Engineer: What are the two sequences?

Analyst: The target is flagellar assembly protein H from Cyanophyceae, possibly just one domain: MYDNVCKFLAERFSSDFANWLLNEPIALTELKPTELSLNPIRADSLIFLQSEEVVLHIEFQTSPDEDIPFRMTDYRLRVYRRYPNKEMYQVVIYLKPSNSELVHQNTFELTNLRHQFNVIRLWEENTDIFLNNSGLLPFAVLTRTDNPRETLTQIADLIDSMPNKQQQSDISASTAILSGLKLDQDSVKPLQNIIIIVGA

The starting design is an 85-residue minibinder: MSDKEEKEFRIEYLSIRLRLLKKMEDYSDFSGLIKKFEDAIKKVLKSVENKGDYSKALEKAFKAAEKLLEAVAKYLIKNSKKKKN

Co-folded model of the target and the binder:
Amino acid sequence: MYDNVCKFLAERFSSDFANWLLNEPIALTELKPTELSLNPIRADSLIFLQSEEVVLHIEFQTSPDEDIPFRMTDYRLRVYRRYPNKEMYQVVIYLKPSNSELVHQNTFELTNLRHQFNVIRLWEENTDIFLNNSGLLPFAVLTRTDNPRETLTQIADLIDSMPNKQQQSDISASTAILSGLKLDQDSVKPLQNIIIIVGA
Amino acid sequence: MSDKEEKEFRIEYLSIRLRLLKKMEDYSDFSGLIKKFEDAIKKVLKSVENKGDYSKALEKAFKAAEKLLEAVAKYLIKNSKKKKN
Repeated sequence: MYDNVCKFLAERFSSDFANWLLNEPIALTELKPTELSLNPIRADSLIFLQSEEVVLHIEFQTSPDEDIPFRMTDYRLRVYRRYPNKEMYQVVIYLKPSNSELVHQNTFELTNLRHQFNVIRLWEENTDIFLNNSGLLPFAVLTRTDNPRETLTQIADLIDSMPNKQQQSDISASTAILSGLKLDQDSVKPLQNIIIIVGA
Repeated sequence: MSDKEEKEFRIEYLSIRLRLLKKMEDYSDFSGLIKKFEDAIKKVLKSVENKGDYSKALEKAFKAAEKLLEAVAKYLIKNSKKKKN
């Protein structure tokens, strides 16, 4: 459920994601995982976006996964093989707080090989950029906030003012779904405590 | 949070989610599921107003939301391919 929404948002609102992750609101289009000789079963869960000069690779995670560093390295090499002259930005985005050391891991190391990728823990991110970019609004409730109810209300008000009805509908749906990560008992309690501790 | 404060937070959060989902009523496949979720929230609010134990009604409202949101998530992916054309 959540990975489908995140992929939908990244593909539909790719310039907002470029603004967030690349610091430039450039237009990105899908890079089909089949171009990278990837298994078709795995391809449905992968997010690759591209321009003439850049490939953006995004991994959304609700829980830690030991295999992430290996996969990021594998995909880095596959993109290099297909597009050797493009730069590549790779990021793992964690949607829920976790006490695992795995959510801090940003490298894969072997003898004579070291690969580094970016890691974002949404509960540590400032809310502002997410509120200012329509395609990022659904994530704003998952960012560092002192009042998740107030943040969600603010997002709903911003959505009400959207002039494009299809965009309004898509962002409303995505926000309603992703806000579910805040509503379970574990999500509500740990997130509030983590934000307070970090903010102090 | 106290148990009362947590339940009040969850009720308010569900109400905001209903507001968001009502923006999708033009999605013809979801009008029935949205109505079920709305009716479930109404039952929670009535139980709170009557000072009853609304815990079971609240749990039913979360289950109704889950069914609706699973259907909405599938719809978003399916229809994203149509709109590229």

Engineer: Where does it sit?

Analyst: On a mostly helical surface. Binder helix 1 lies along target Arg149, Leu152, Ala156 and Ala176, while helix 3 reaches from target Leu183 past Ile177 and Ala173 to Phe8. All structures and binding effects here are computed, not measured. Each round is compared with the reference, the best design so far.

Engineer: What does R19I do, in helix 1?

Analyst: It is predicted to leave binding about the same. Binder Arg19 rests on target Ala156 and forms salt bridges with Asp157 and Asp160. Isoleucine makes no lasting contact, but the binder repositions and its Leu20 reaches target Leu152. Those bridges seem dispensable, and the starting design remains the reference.

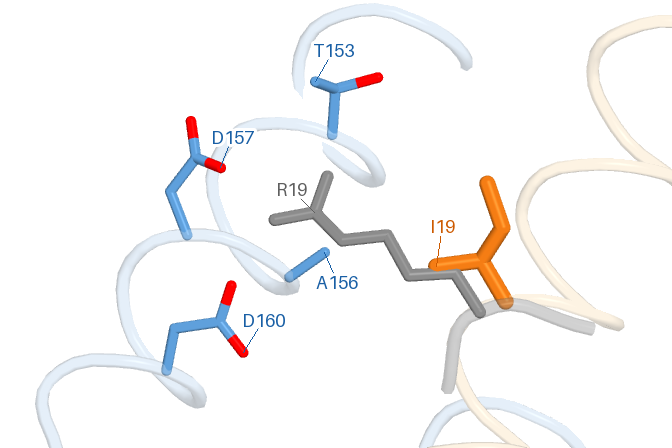
R19I is shown near target Ala156, Asp157 and Asp160, with the old side chain gray, the new one orange and target residues blue. Dashes in these pictures mark polar contacts in a single prediction; the description keeps to bonds found in a majority of the models.

Engineer: And L69R, in helix 3?

Analyst: Predicted binding hardly changes, so the edit is dropped. Binder Leu69 covers target Ala176 and Ile177; arginine keeps Ile177 and trades Ala176 for Tyr2 as the binder moves. Its long hydrocarbon stem may partly substitute for leucine.

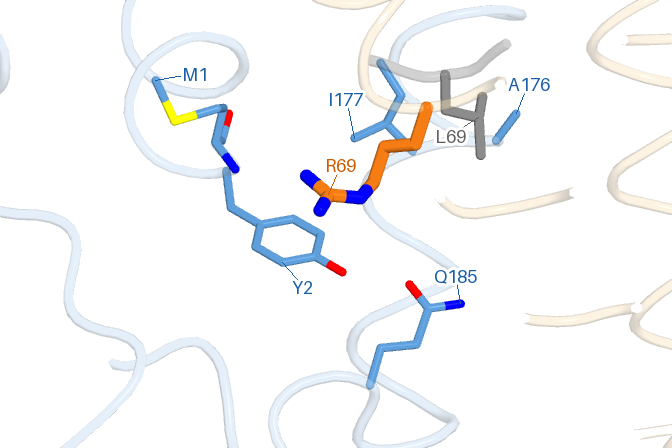
L69R is shown with target Tyr2, Ala176 and Ile177.

Engineer: What about R10H, in helix 1?

Analyst: That is predicted to boost binding greatly, and it becomes the reference. Binder Arg10 only grazes target Leu183, whereas histidine sits against it and the binder settles differently. A compact, mostly neutral ring may suit this nonpolar spot better than a flexible charge, though that contact alone hardly explains so large a gain.

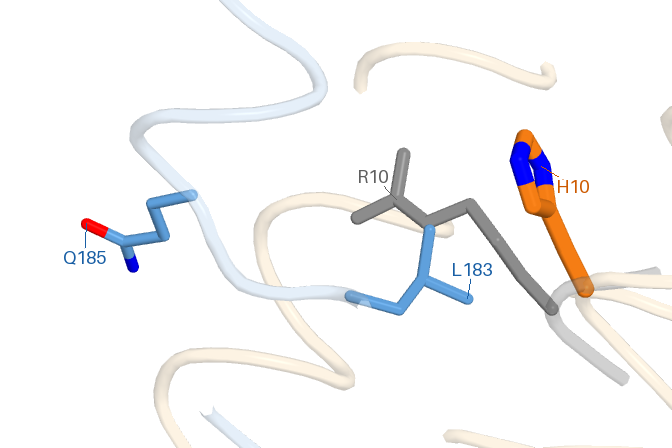
R10H is shown beside target Leu183 and Gln185.

Engineer: How does E25D/E70R/V72T fare?

Analyst: It is predicted to diminish binding and is discarded. Binder loop residue Glu25 leans on target Ser169 and hydrogen-bonds to it through its own backbone; the shorter aspartate only brushes it. In helix 3, Arg70 largely loses Glu70's contact with target Met1. Thr72 keeps Val72's contact with target Ile177 and adds Ala173, but brings a hydroxyl to a nonpolar patch. Any of these could contribute.

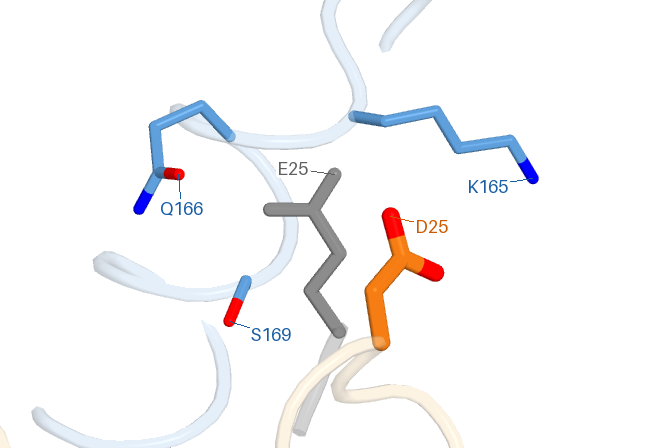
E25D is shown with target Lys165, Gln166 and Ser169.

Engineer: What happens with Y13W/R17Q/N79K?

Analyst: Together they are predicted to boost binding, giving a new reference. In helix 1, Trp13 keeps tyrosine's contacts, including target Leu152, Leu183 and a hydrogen bond to the Ser179 backbone, and adds Arg149. Gln17 preserves arginine's hydrogen bonds to target Ser179 and the Ala176 backbone without the charge. In helix 3, Lys79 forms a salt bridge with target Asp170, where asparagine had no stable partner. This round cannot apportion the credit.

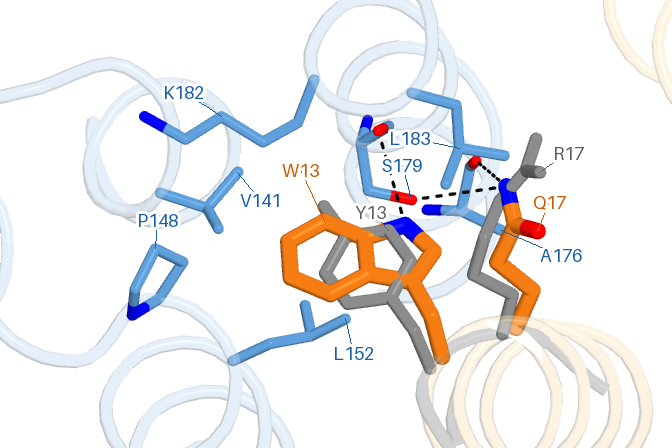
Y13W and R17Q are shown among target Leu152, Ala176, Ser179 and Leu183.

Engineer: And E6D/F9M/L76Q?

Analyst: Binding is predicted to diminish, so the reference stands. In helix 1, Asp6 loses a faint contact with target Ser187, and Met9 only skims Arg149, where phenylalanine lay against Arg149 and Asp186. In helix 3, Gln76 keeps target Phe8 but exchanges leucine's Ala173 contact for hydrogen bonds to Ser174 and the Asp170 backbone. These may not repay the lost packing, since polar groups must shed water to form them.

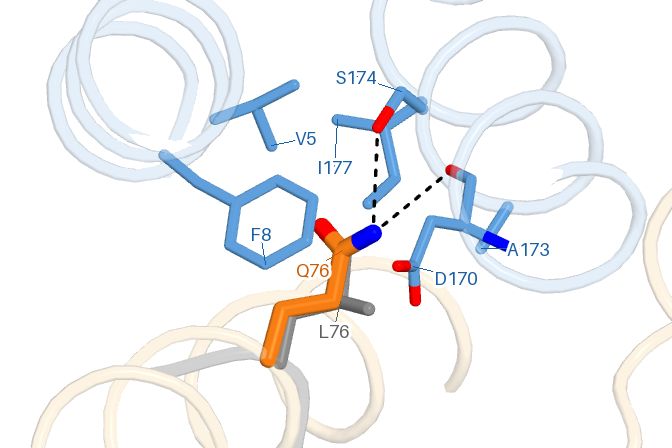
L76Q is shown with target Phe8, Asp170, Ala173 and Ser174.

Engineer: What comes of R19I/E66Q/E70Y?

Analyst: The prediction is essentially unchanged, and none is kept. Binder Ile19 again forfeits the bridges to target Asp157 and Asp160. In helix 3, Gln66 trades glutamate's contact with target Val198 for a light touch on Met1 and Tyr2, while Tyr70 meets Met1 as glutamate did. These positions appear tolerant.

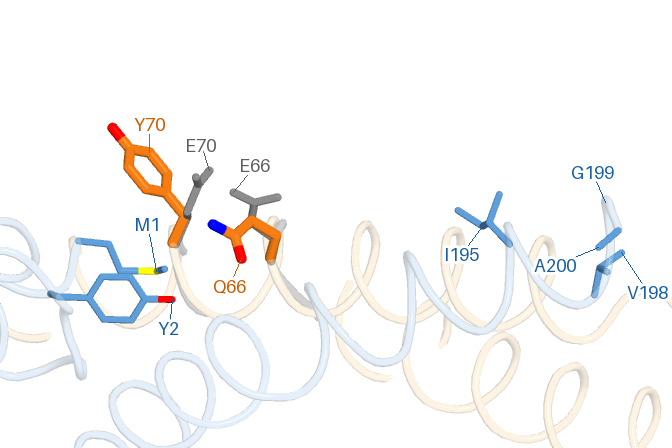
E66Q and E70Y are shown near target Met1, Tyr2 and Val198.

Engineer: What about E6A/Q17G/F62L?

Analyst: This set is predicted to diminish binding and is rejected. Binder Ala6 gives up only a marginal contact with target Ser187. Gly17 loses glutamine's hydrogen bonds to target Ala176 and Ser179, and glycine also tends to destabilize helices. In helix 3, Leu62 holds target Leu183 but loses Ile195, which phenylalanine also reached. The latter two edits are the likelier causes.

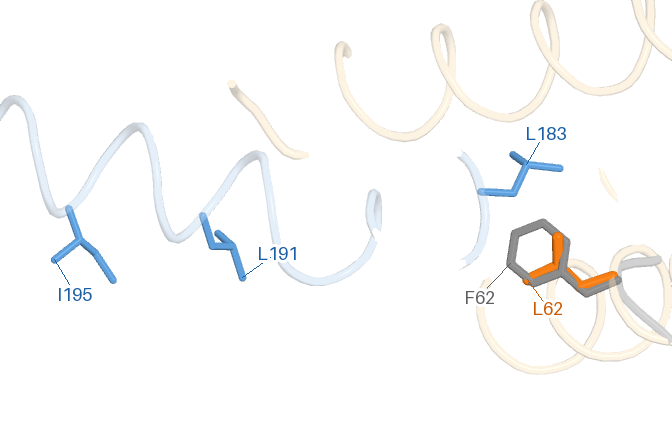
F62L is shown with target Leu183, Leu191 and Ile195.

Engineer: What if W13Y restores the tyrosine?

Analyst: Predicted binding stays level, and Trp13 remains. Tyrosine loses target Pro148 and Arg149 but retains Val141, Leu152, Lys182, Leu183 and the hydrogen bond to the Ser179 backbone. Either ring serves, suggesting that the earlier gain owes more to binder Gln17, Lys79 or both.

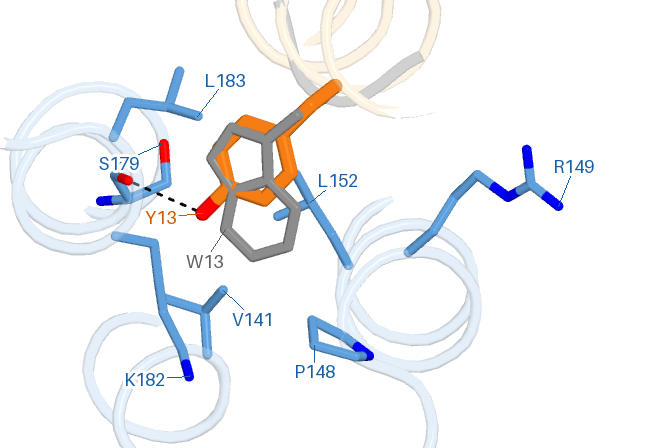
W13Y is shown among target Pro148, Arg149, Leu152, Ser179 and Leu183.

Engineer: How about I16L/L76R/K79R?

Analyst: These are predicted to diminish binding and go no further. In helix 1, Leu16 keeps target Leu152 but loses Thr153. Binder Arg76 gives up target Phe8 and takes over the Asp170 salt bridge, while Arg79 scarcely reaches Asp170. Binder Val72 and Ser80 also lose target Ile177 and Phe8. The bridge simply moves, apparently at the expense of nonpolar packing.

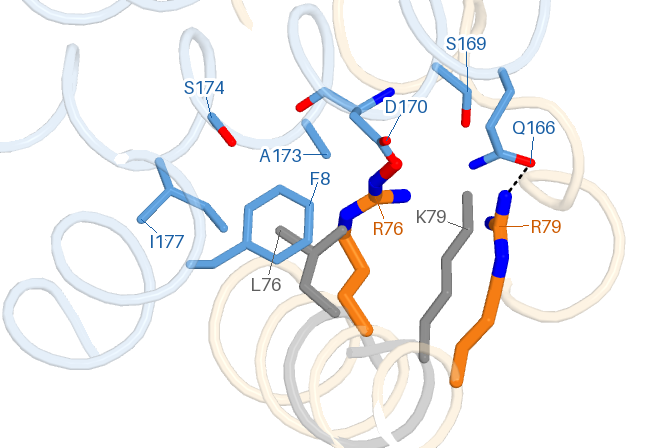
L76R and K79R are shown with target Phe8, Asp170 and Ala173.

Engineer: And E12A/I41L/S80H?

Analyst: The combination is predicted to boost binding and becomes the reference. In helix 1, Ala12 still touches target Arg149, and binder Glu8 picks up the salt bridge that Glu12 made. Position 41, in helix 2, stays off the interface. In helix 3, His80 keeps serine's contact with target Phe8 and adds a hydrogen bond to Glu11. Binder Phe9 also gains target Leu152 and Lys182, while Trp13 loses Val141, Pro148 and Lys182. Histidine plausibly suits its aromatic and acidic neighbors, but no edit is isolated.

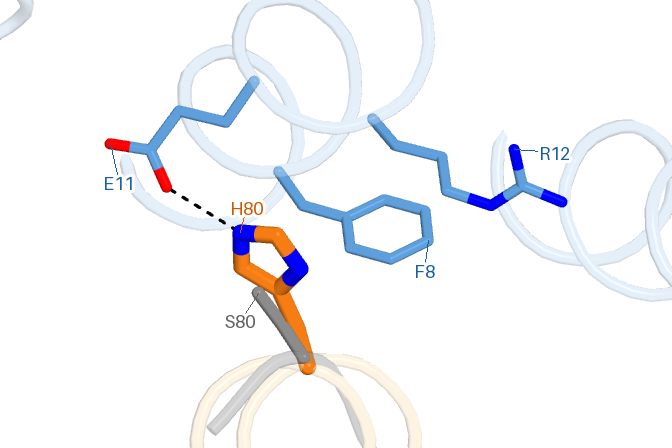
S80H is shown beside target Phe8, Glu11 and Arg12.

Engineer: What does R19Y/E66I/K84E do?

Analyst: It is predicted to diminish binding, so the reference holds. Binder Tyr19 replaces arginine's salt bridges with a hydrogen bond to target Asp160, and Ile66 meets target Met1 instead of Ile195. At the end of helix 3, Lys84 pairs with target Glu11 and Glu30, whereas Glu84 faces them with the same charge. That repulsion is a likely cause, given that Arg19 seems expendable, though binder Glu8 and Phe9 also lose contacts.

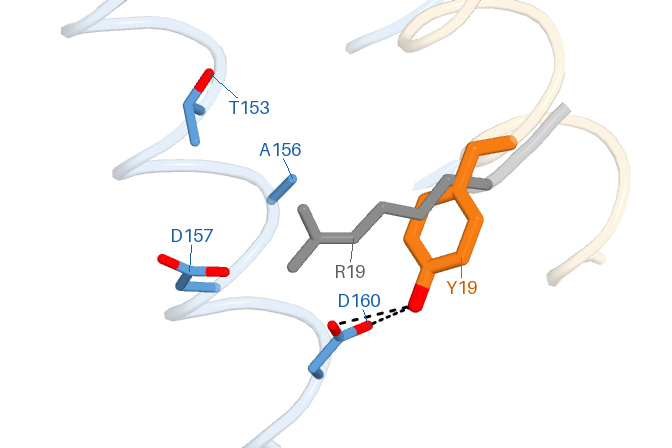
R19Y is shown near target Ala156, Asp157 and Asp160.

Engineer: What follows from W13H/Q17L/F62E?

Analyst: Predicted binding diminishes, and the set is dropped. Binder His13 keeps most of tryptophan's contacts, including hydrogen bonding to target Ser179. Leu17 still touches target Ala176, but its side chain cannot hydrogen-bond to Ser179. Glu62 abandons target Leu183 and Ile195, nonpolar residues ill suited to a charge. The binder also moves, and its Phe9 loses target Lys182 and Leu183.

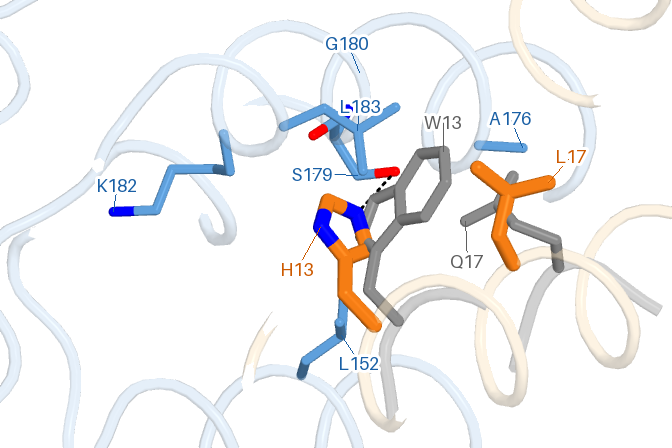
W13H and Q17L are shown with target Leu152, Ala176, Ser179 and Leu183.

Engineer: And L58T/L69H/E70N, all in helix 3?

Analyst: They are predicted to make little difference to binding and are not adopted. Position 58 stays clear of the target. Binder His69 keeps target Ala176 and Ile177, adding Met1 and a hydrogen bond to the Ala176 backbone, while Asn70 maintains contact with Met1. Extra contacts need not bring a gain.

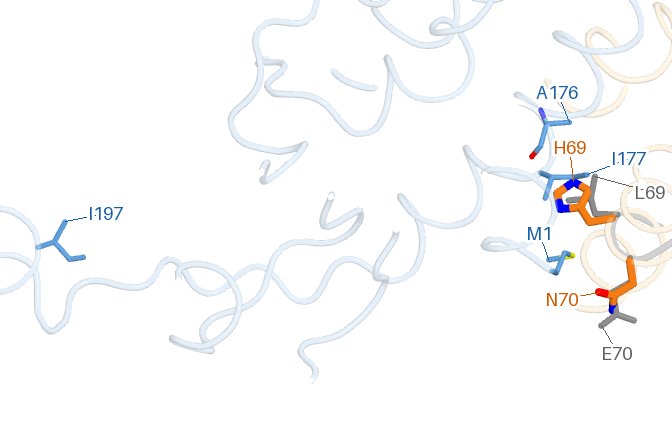
L69H and E70N are shown near target Met1, Ala176 and Ile177.

Engineer: How does I16N/L69F/A73Y turn out?

Analyst: It is predicted to diminish binding and is set aside. Binder Asn16 loses isoleucine's close fit against target Leu152 and Thr153, and Phe69 loses target Ile177. In helix 3, Tyr73 extends beyond alanine's Met1 contact to target Val5 and a hydrogen bond with Asn4. Yet binder Leu20 and Leu21 lose links to target Ser172 and Ala176, so added bulk or polarity may loosen the central packing.

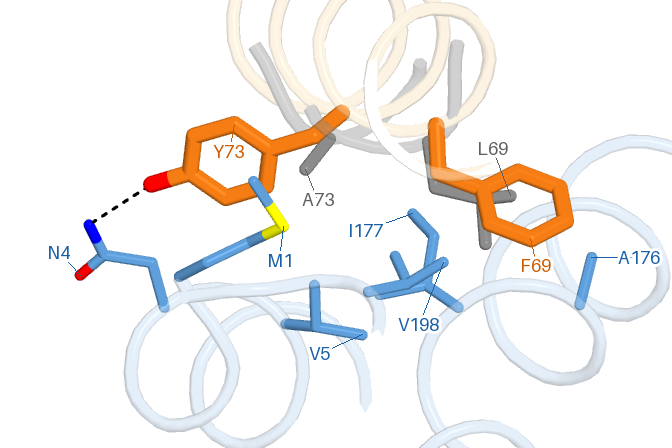
A73Y and L69F are shown with target Met1, Asn4, Val5, Ala176 and Ile177.

Engineer: What about K23R, in helix 1?

Analyst: Predicted binding is much the same, so lysine stays. Both side chains touch target Gln168 and form a salt bridge with Asp160. Arginine also comes near the positive target Lys165, perhaps offsetting a new contact between binder Ile16 and target Ala156.

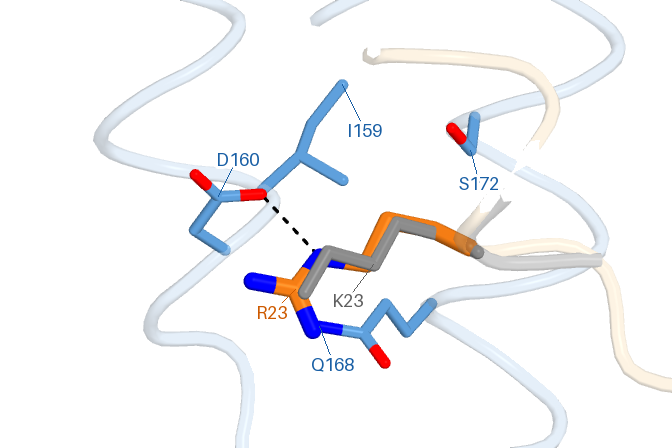
K23R is shown beside target Asp160 and Gln168.

Engineer: And L20Y/E66Y/E70L?

Analyst: No appreciable change in binding is predicted, and the reference remains. In helix 1, Tyr20 keeps target Ala156, Thr175 and Ala176, adds Leu152, Ile155 and Ile159, and exchanges a hydrogen bond with Ser172 for one to the Leu152 backbone. Binder Tyr66 trades target Ile195 for Met1 and Ile194, and Leu70 adds Val198. The contacts do not explain why this broader coverage brings no gain.

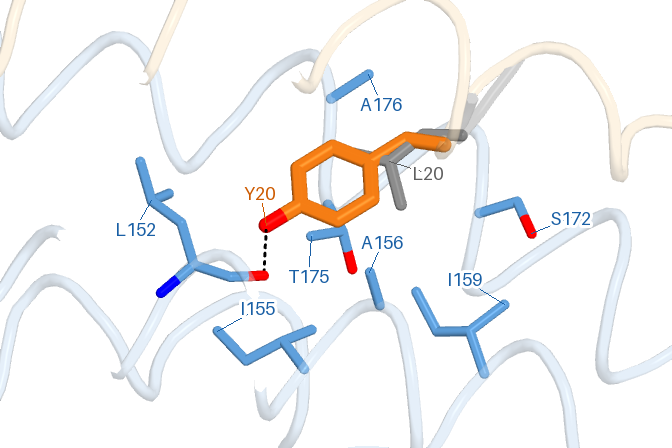
L20Y is shown among target Leu152, Ile155, Ala156, Ile159 and Ala176.

Engineer: Which design is best overall?

Analyst: The one carrying R10H/E12A/Y13W/Q17 from R17Q's round, which in full is R10H/E12A/Y13W/R17Q/I41L/N79K/S80H. It has a confidently modelled interface and is predicted to bind far better than the start: MSDKEEKEFHIAWLSIQLRLLKKMEDYSDFSGLIKKFEDALKKVLKSVENKGDYSKALEKAFKAAEKLLEAVAKYLIKKHKKKKN

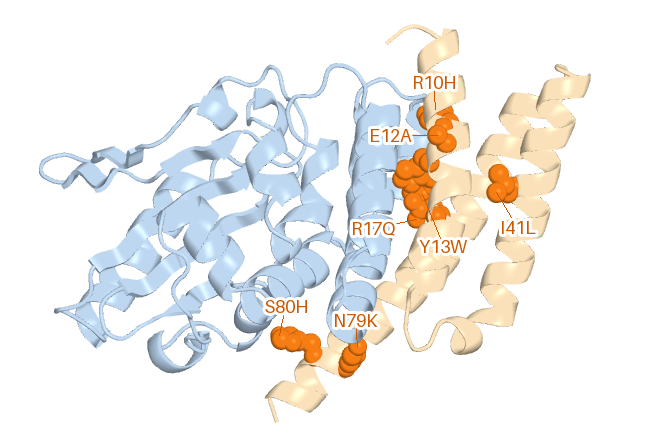
The final complex shows the target in pale blue, the binder in pale orange and side chains that differ from the start as orange spheres.

Engineer: What does this target want from a binder?

Analyst: The predictions favor a nonpolar center with matched polar partners. On binder helix 1, that means Phe9, tryptophan or tyrosine at 13, Ile16 and Leu20 covering target Leu152, Ala156, Ala176 and Leu183, with Gln17 hydrogen-bonding to target Ser179. His10 gives the clearest single gain, though it makes no firm contact in the final model.

On helix 3, they favor Phe62 against target Leu183 and Ile195, Leu76 against Phe8 and Ala173, His80 beside Phe8 and Glu11, and lysines at 79 and 84 facing target acids. Binder positions 19, 66, 69 and 70 accept some variety.

Avoid polar replacements at binder positions 16, 62 and 76, losing the hydrogen-bonding side chain at 17, and an acid at 84. These warnings are inferences, since each comes from edits made in combination.